The target is a bacterial histidine kinase/HSP90-like ATPase domain-containing protein, or one domain of it: MINLYNYKNDLDSDGIILSLSGPMSHEMVESIGRAIRFKIGEDGDKSIALKVFSIFVEQVENVINYSVERIPPESSMSFGIIVIGKKDGSFFISGGNKIETIKQEKLEYYLNKLALMDKDELKIYYKERRRADREGDSKGAGIGFIEMARKSSQPLEFSFQKIDDKHSFFTIKITI

The starting design is an 80-residue minibinder: MSEEETRIIIIEEGNIEVEVEVPLSLTDKQVANIVSHLRALAPLLQGFSDEEIKRIIEEFAENYLQRRYPGVRVRVRVRR

Predicted structure:
Amino acid sequence: MINLYNYKNDLDSDGIILSLSGPMSHEMVESIGRAIRFKIGEDGDKSIALKVFSIFVEQVENVINYSVERIPPESSMSFGIIVIGKKDGSFFISGGNKIETIKQEKLEYYLNKLALMDKDELKIYYKERRRADREGDSKGAGIGFIEMARKSSQPLEFSFQKIDDKHSFFTIKITI
Amino acid sequence: MSEEETRIIIIEEGNIEVEVEVPLSLTDKQVANIVSHLRALAPLLQGFSDEEIKRIIEEFAENYLQRRYPGVRVRVRVRR
Repeated sequence: MINLYNYKNDLDSDGIILSLSGPMSHEMVESIGRAIRFKIGEDGDKSIALKVFSIFVEQVENVINYSVERIPPESSMSFGIIVIGKKDGSFFISGGNKIETIKQEKLEYYLNKLALMDKDELKIYYKERRRADREGDSKGAGIGFIEMARKSSQPLEFSFQKIDDKHSFFTIKITI
Repeated sequence: MSEEETRIIIIEEGNIEVEVEVPLSLTDKQVANIVSHLRALAPLLQGFSDEEIKRIIEEFAENYLQRRYPGVRVRVRVRR
């Protein structure tokens, strides 16, 4: 039996407001928008609630597109985890999913690059990547990470935990 | 060939009308996802002015919906 008391204490200690583990789908977005308003939008925090929602949508998209835990055929349901919380006065949105280890080095290099950019650099880079994507010059990957980096109050925080020779668990955290 | 065939979907929320032009090439599931995202945004817009609401919805469409579903266009009308 799960010790729910210990689990609740861990969640409270980490400031977690919402936690979603399992299959992710675009259909769940509507219900979570209402939960975000209820938990965050009271007392004039409506701008922050919009930012939380925007980043949540990007995190859902990341799990759907990149998780190797998928239910075939068309991966409308991919498995991962997303948490929304508040700690030390700041809201955060973290997402995580399993990836192939072979893809880790390129992703890590890219995210480190984004983490070093300031807001002006990120804005220019976003515009360049959007234009290239519309012209078919890019693979389209990674534009969501740029958008999340633009909305973050801190450099991107991410990690990779090795599961085995073929898989790593990727986590990315956005603080508002 | 040069411009895709489209259809118009109207989403009404209070005095705000959101007109969504979607390419006919999108599946019913993709269209439902677009509508779901726009409906999810609506509760978060309470307390903003009509001009702010228009800007927020159109920015969301540009930054997310158009990126994911090329050819989708969104216009917001405020009804009196």

The site lies on target helices, where nonpolar Val29, Ile36, Leu50, Phe53 and Val57 are bordered by His26 and charged residues such as Glu30, Arg37, Glu58, Glu61 and Arg130. The binder meets it mainly with two helices and their connecting loop. All structures and binding outcomes here are computed, not measured. Each variant is built on, and compared with, the best design so far, the incumbent.

Should Leu44Arg/Arg67Trp/Arg68Lys be avoided? Yes, predicted binding drops sharply. In the incumbent, binder Leu44 nestles among target Ile36, Leu50 and Phe53, while binder Arg67 and Arg68 form salt bridges with target Glu58 and Glu61, respectively. The variant cannot be placed reliably. Putting a charge in a nonpolar patch is plausibly costly, but no mutation is tested alone.

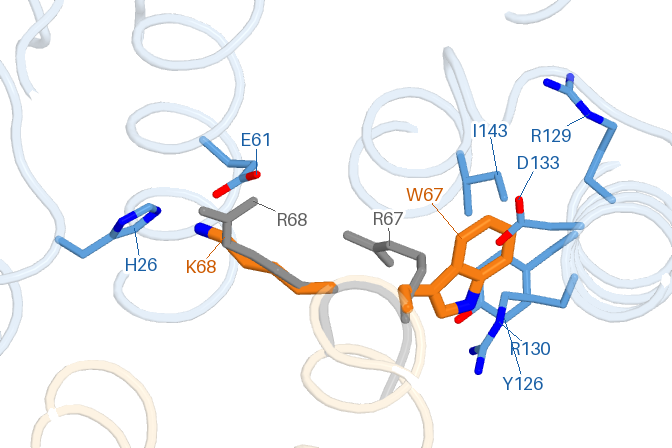
Arg67Trp/Arg68Lys overlaid on the incumbent's pose, with old side chains gray, new ones orange, and target residues, including His26, Glu61 and Arg130, blue. These views use one predicted model apiece and draw its polar contacts as dashes; the text follows the consensus of the predictions, so the two can differ.

Claim: the Leu41Val/Phe48Gln variant and the incumbent bind about equally. True or false? False; the variant is predicted to bind far worse. Binder Leu41 originally touches target Phe53, and binder Phe48, in the loop, rests against target Lys46 and Leu50. No dependable pose emerges, though a shorter valine and a polar glutamine could both weaken this nonpolar contact.

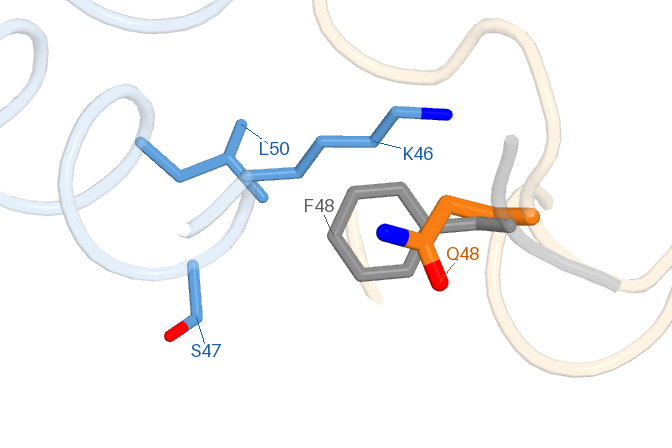
Phe48Gln beside target Lys46, Ser47 and Leu50.

Is Ala40Lys/Pro43Gln/Leu44Tyr a gain-of-affinity change? No, it greatly reduces modelled affinity. All three sit on the binder's first helix, where Ala40 fits against target Val29, Glu30 and Phe53. The variant's placement is uncertain, so crowding by lysine or tyrosine is only an inference.

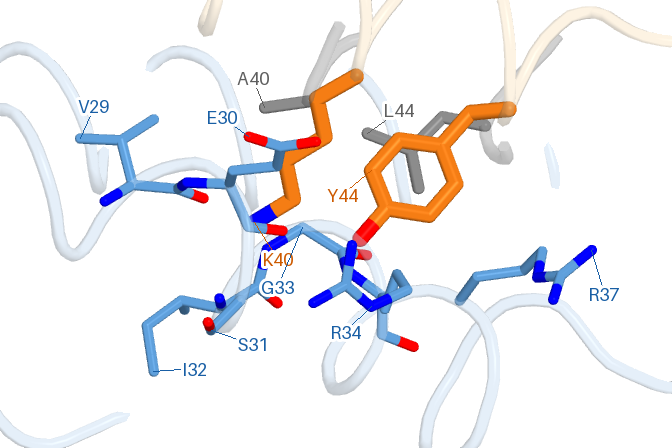
Ala40Lys/Leu44Tyr overlaid on the incumbent's pose, near target Val29, Gly33 and Arg37.

Does binding get worse or better with Gln46Lys/Phe48Trp/Arg67Val? Worse, the prediction says. Binder position 46 loses its hydrogen bond to target Arg37, and the tryptophan trades target Leu50 for Ser47. The valine still touches target Arg130 and Ile143 but cannot pair with target Glu58, which binder Arg68 picks up. Any of these losses could contribute.

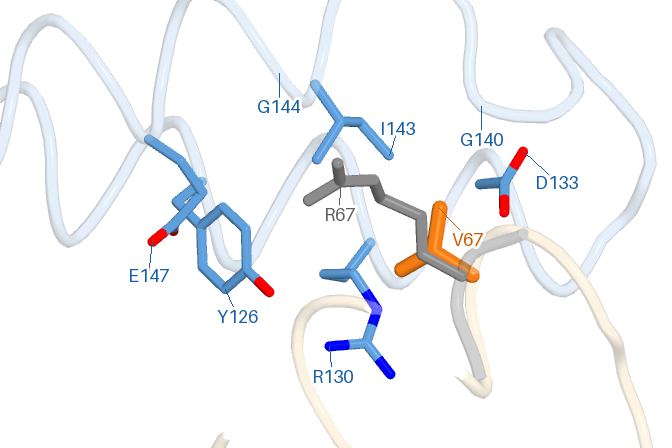
Arg67Val among target Tyr126, Arg130 and Ile143.

Should Leu41Val/Arg67Ile/Arg68Tyr be avoided? Yes, computed binding falls steeply. The binder's second helix gives up the arginines that pair with target Glu58 and Glu61, and the side chain facing target Phe53 shrinks. Lost charge pairing is a reasonable guess, with no trustworthy pose to check it against.

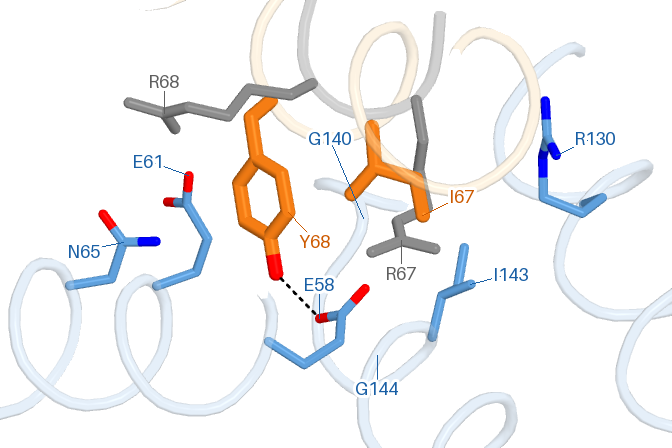
Arg67Ile/Arg68Tyr with target Glu58, Glu61 and Arg130.

Claim: Ser36Gly/Arg67His leaves binding about the same. True or false? False; the variant is expected to bind worse. Binder Ser36 only grazes the target, but glycine may destabilize its helix. The histidine hydrogen-bonds to target Asp133, perhaps a poor exchange for the salt bridge to target Glu58.

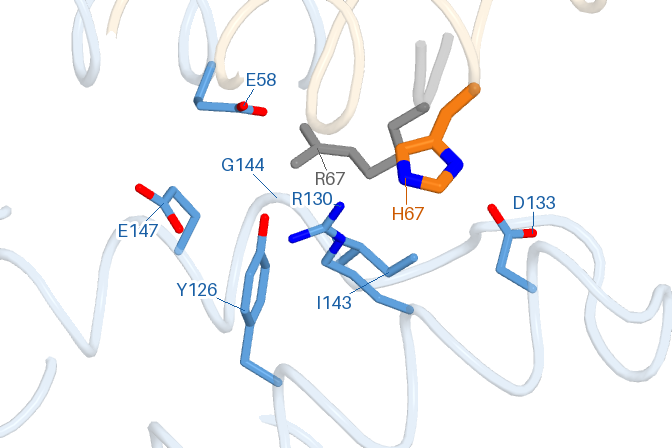
Arg67His near target Glu58, Asp133 and Ile143.

Is Pro43Ile/Arg68Asn a gain-of-affinity change? Yes, predicted affinity improves, and both mutations are carried forward. Isoleucine touches target Arg34 and Arg37, as proline did, and supplies the backbone NH that proline lacks, which may suit the helix. Nearby, binder Ser36 gains a hydrogen bond to the backbone of target Glu30, binder Arg39 forms a salt bridge with that glutamate, and binder Leu45 reaches target Leu50. The asparagine only brushes target Glu61, so the old salt bridge there appears dispensable. Neither mutation can take sole credit.

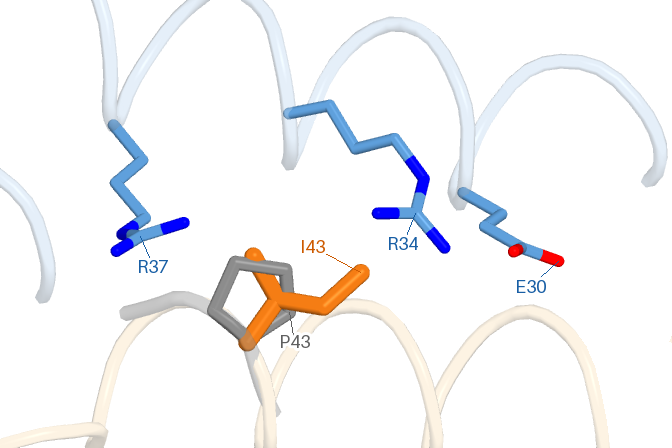
Pro43Ile beside target Glu30, Arg34 and Arg37.

Can you tell whether binding gets worse or better with Glu62Met/Arg67Tyr? Worse, by prediction. Binder position 62 keeps its backbone hydrogen bond to target Arg130 but loses salt bridges to target Arg130 and Arg134. The tyrosine hydrogen-bonds to target Asp133, while the pairing with target Glu58 disappears. This charged edge seems to prefer charged partners.

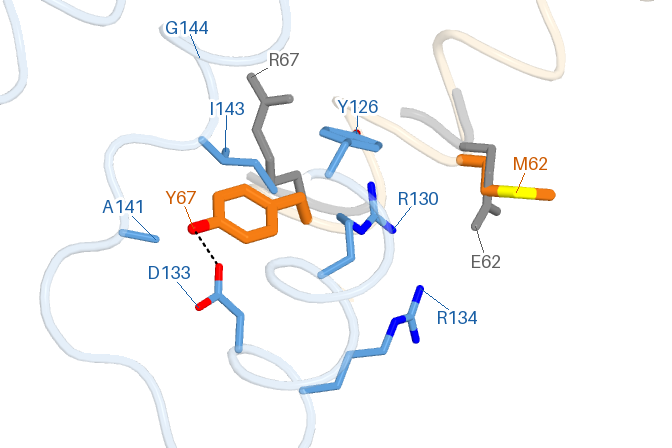
Glu62Met/Arg67Tyr with target Arg130, Asp133 and Arg134.

Should Glu13Met/Ala40Leu/Asn63Gln be avoided? Yes, modelled binding is far weaker. In the incumbent, binder Glu13, on a strand, pairs with target Arg34, and binder Asn63 hydrogen-bonds to target Tyr126. The variant has no reliable placement. As with Ala40Lys, a larger side chain at 40 may not fit, though other mutations accompany both.

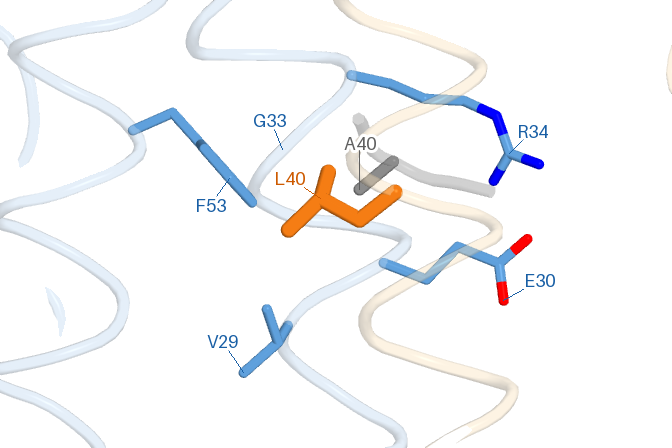
Ala40Leu among target Val29, Gly33 and Phe53.

Claim: the Asn33Asp/Tyr64Phe/Tyr69Trp variant and the incumbent bind about equally. True or false? False; the variant is predicted to bind better and becomes the incumbent. Binder Trp69 leans on target His26, which the smaller tyrosine hardly reached. Binder Phe64 gives up a hydrogen bond to target Glu61 but contacts target Glu58 as well as Val57. Binder Asp33 stays against target His26 without the earlier hydrogen bond. Closer packing may outweigh the lost bonds, although the contributions cannot be separated.

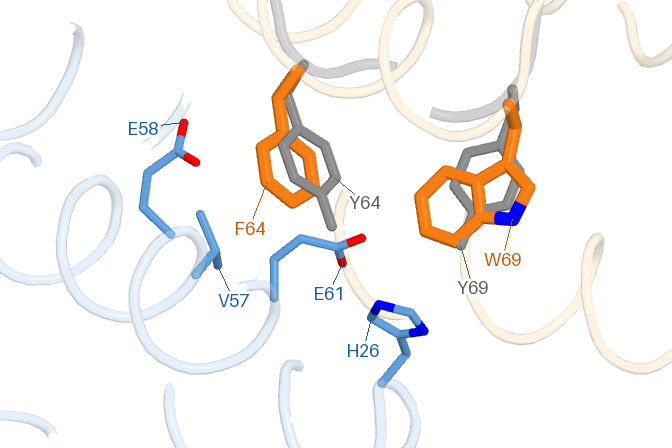
Tyr64Phe/Tyr69Trp with target His26, Val57, Glu58 and Glu61.

Is Leu41Met/Arg80Gln a gain-of-affinity change? No, computed affinity is about the same, and the incumbent stays. Methionine keeps the contact with target Phe53 and adds target Leu50, suggesting that another sizeable nonpolar side chain can serve here. Binder position 80 makes no lasting contact in either form.

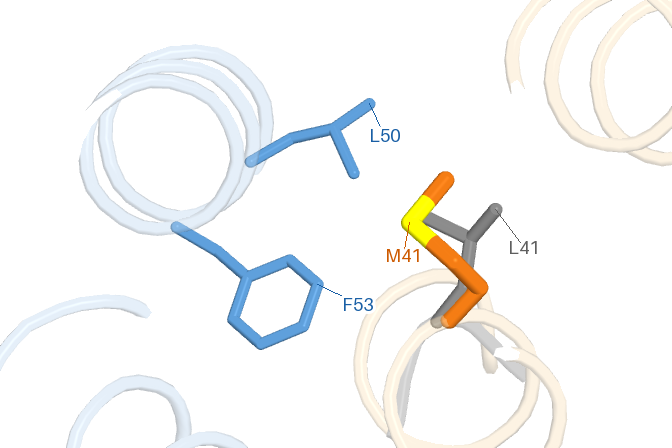
Leu41Met beside target Leu50 and Phe53.

Does binding get worse or better with His37Lys/Phe48His? Much worse, according to the prediction. Binder His37 lies against target His26, Val29 and Val57; lysine keeps only Val57, while gaining a salt bridge to target Glu61. The new histidine at 48 loses target Leu50. Binder Trp69 also leaves target His26, and binder Asp33 sits near the like charge of target Glu61. The added salt bridge apparently cannot offset all this.

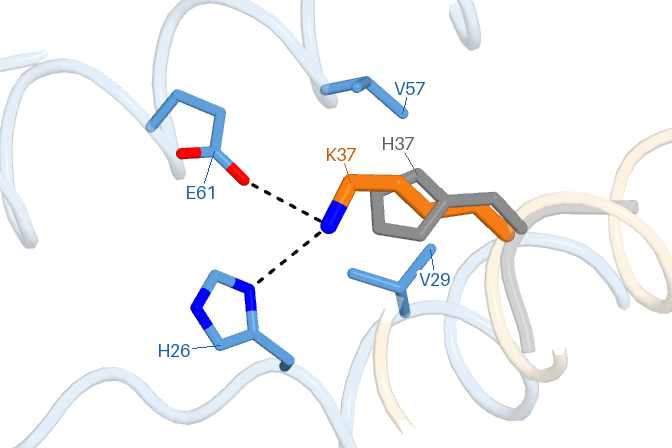
His37Lys among target His26, Val29, Val57 and Glu61.

Should Asp33Asn/Leu45His be avoided? Yes, expected binding drops a long way. Binder position 33 touches target His26 either way, whereas histidine at 45 loses leucine's contact with target Leu50. Since earlier incumbents carry Asn33, suspicion falls on Leu45His, but it is not tested alone.

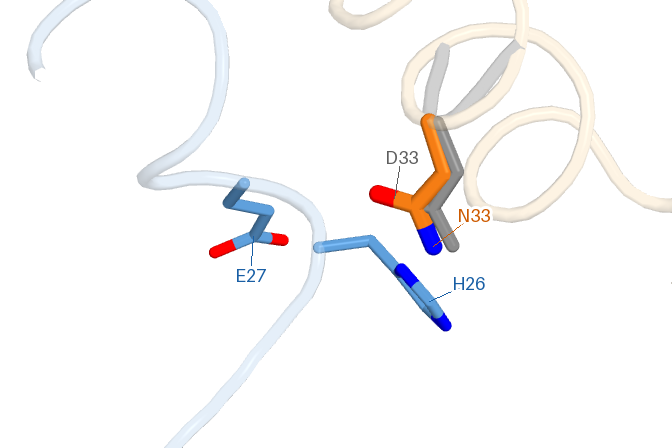
Asp33Asn near target His26 and Glu27.

Claim: the Arg39Asn/Gln66Glu variant and the incumbent bind about equally. True or false? True, as modelled, and the incumbent is kept. Binder position 39 exchanges its salt bridge with target Glu30 for a hydrogen bond. Binder Glu66 gains a salt bridge to target Arg130 as binder Glu62 loses its own, so the changes may roughly cancel.

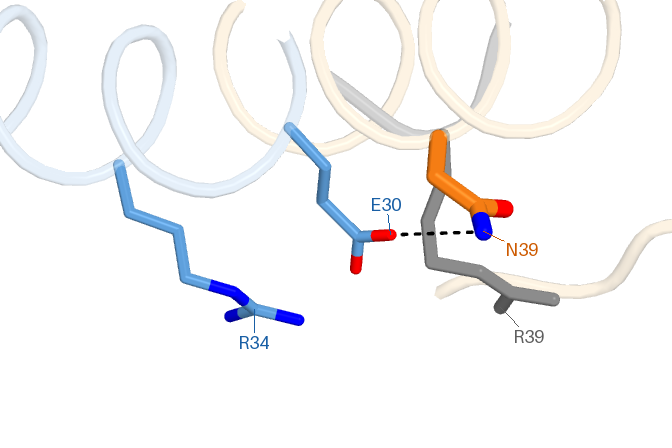
Arg39Asn beside target Glu30 and Arg34.

Is Leu41Glu/Phe48Ser a gain-of-affinity change? No, it cuts predicted affinity severely. No convincing pose is found. Judging from the incumbent, a carboxylate would face target Phe53, and serine would probably be too small to cover target Lys46 and Leu50.

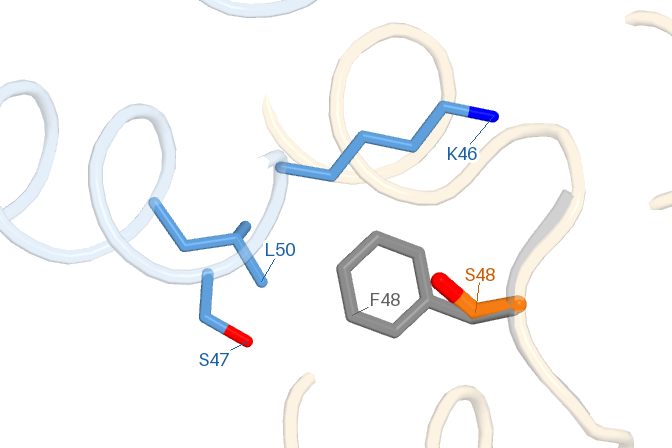
Phe48Ser overlaid on the incumbent's pose, with target Lys46, Ser47 and Leu50.

The best design overall, predicted to bind far better than the start, carries Asn33Asp/Pro43Ile/Tyr64Phe/Arg68Asn/Tyr69Trp: MSEEETRIIIIEEGNIEVEVEVPLSLTDKQVADIVSHLRALAILLQGFSDEEIKRIIEEFAENFLQRNWPGVRVRVRVRR

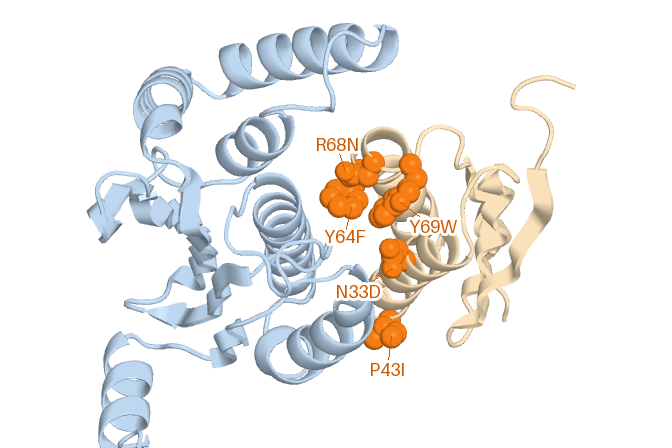
The whole final complex, with the target pale blue, the binder pale orange, and side chains that differ from the start as orange spheres.

What does this target want from a binder? Every variant combines mutations, so preferences at single positions are inferences. The predictions favor a nonpolar face over target Val29, Ile36, Leu50 and Phe53, made of a small binder Ala40, leucine or methionine at 41, leucines at 44 and 45, and Phe48 in the loop. They also favor binder Ile43 against target Arg34 and Arg37, introduced together with Asn68, and the rings of binder His37, Phe64 and Trp69 around target His26 and Val57.

At the charged edge, the predictions favor binder Glu62 facing target Arg130 and Arg134, and binder Arg67 facing target Glu58; every variant replacing that arginine fares worse. Salt bridges from binder positions 39 and 68 appear optional. The predictions argue against charged or polar residues in the nonpolar face, added bulk at 40, replacing Phe48, and giving up packing to gain a salt bridge.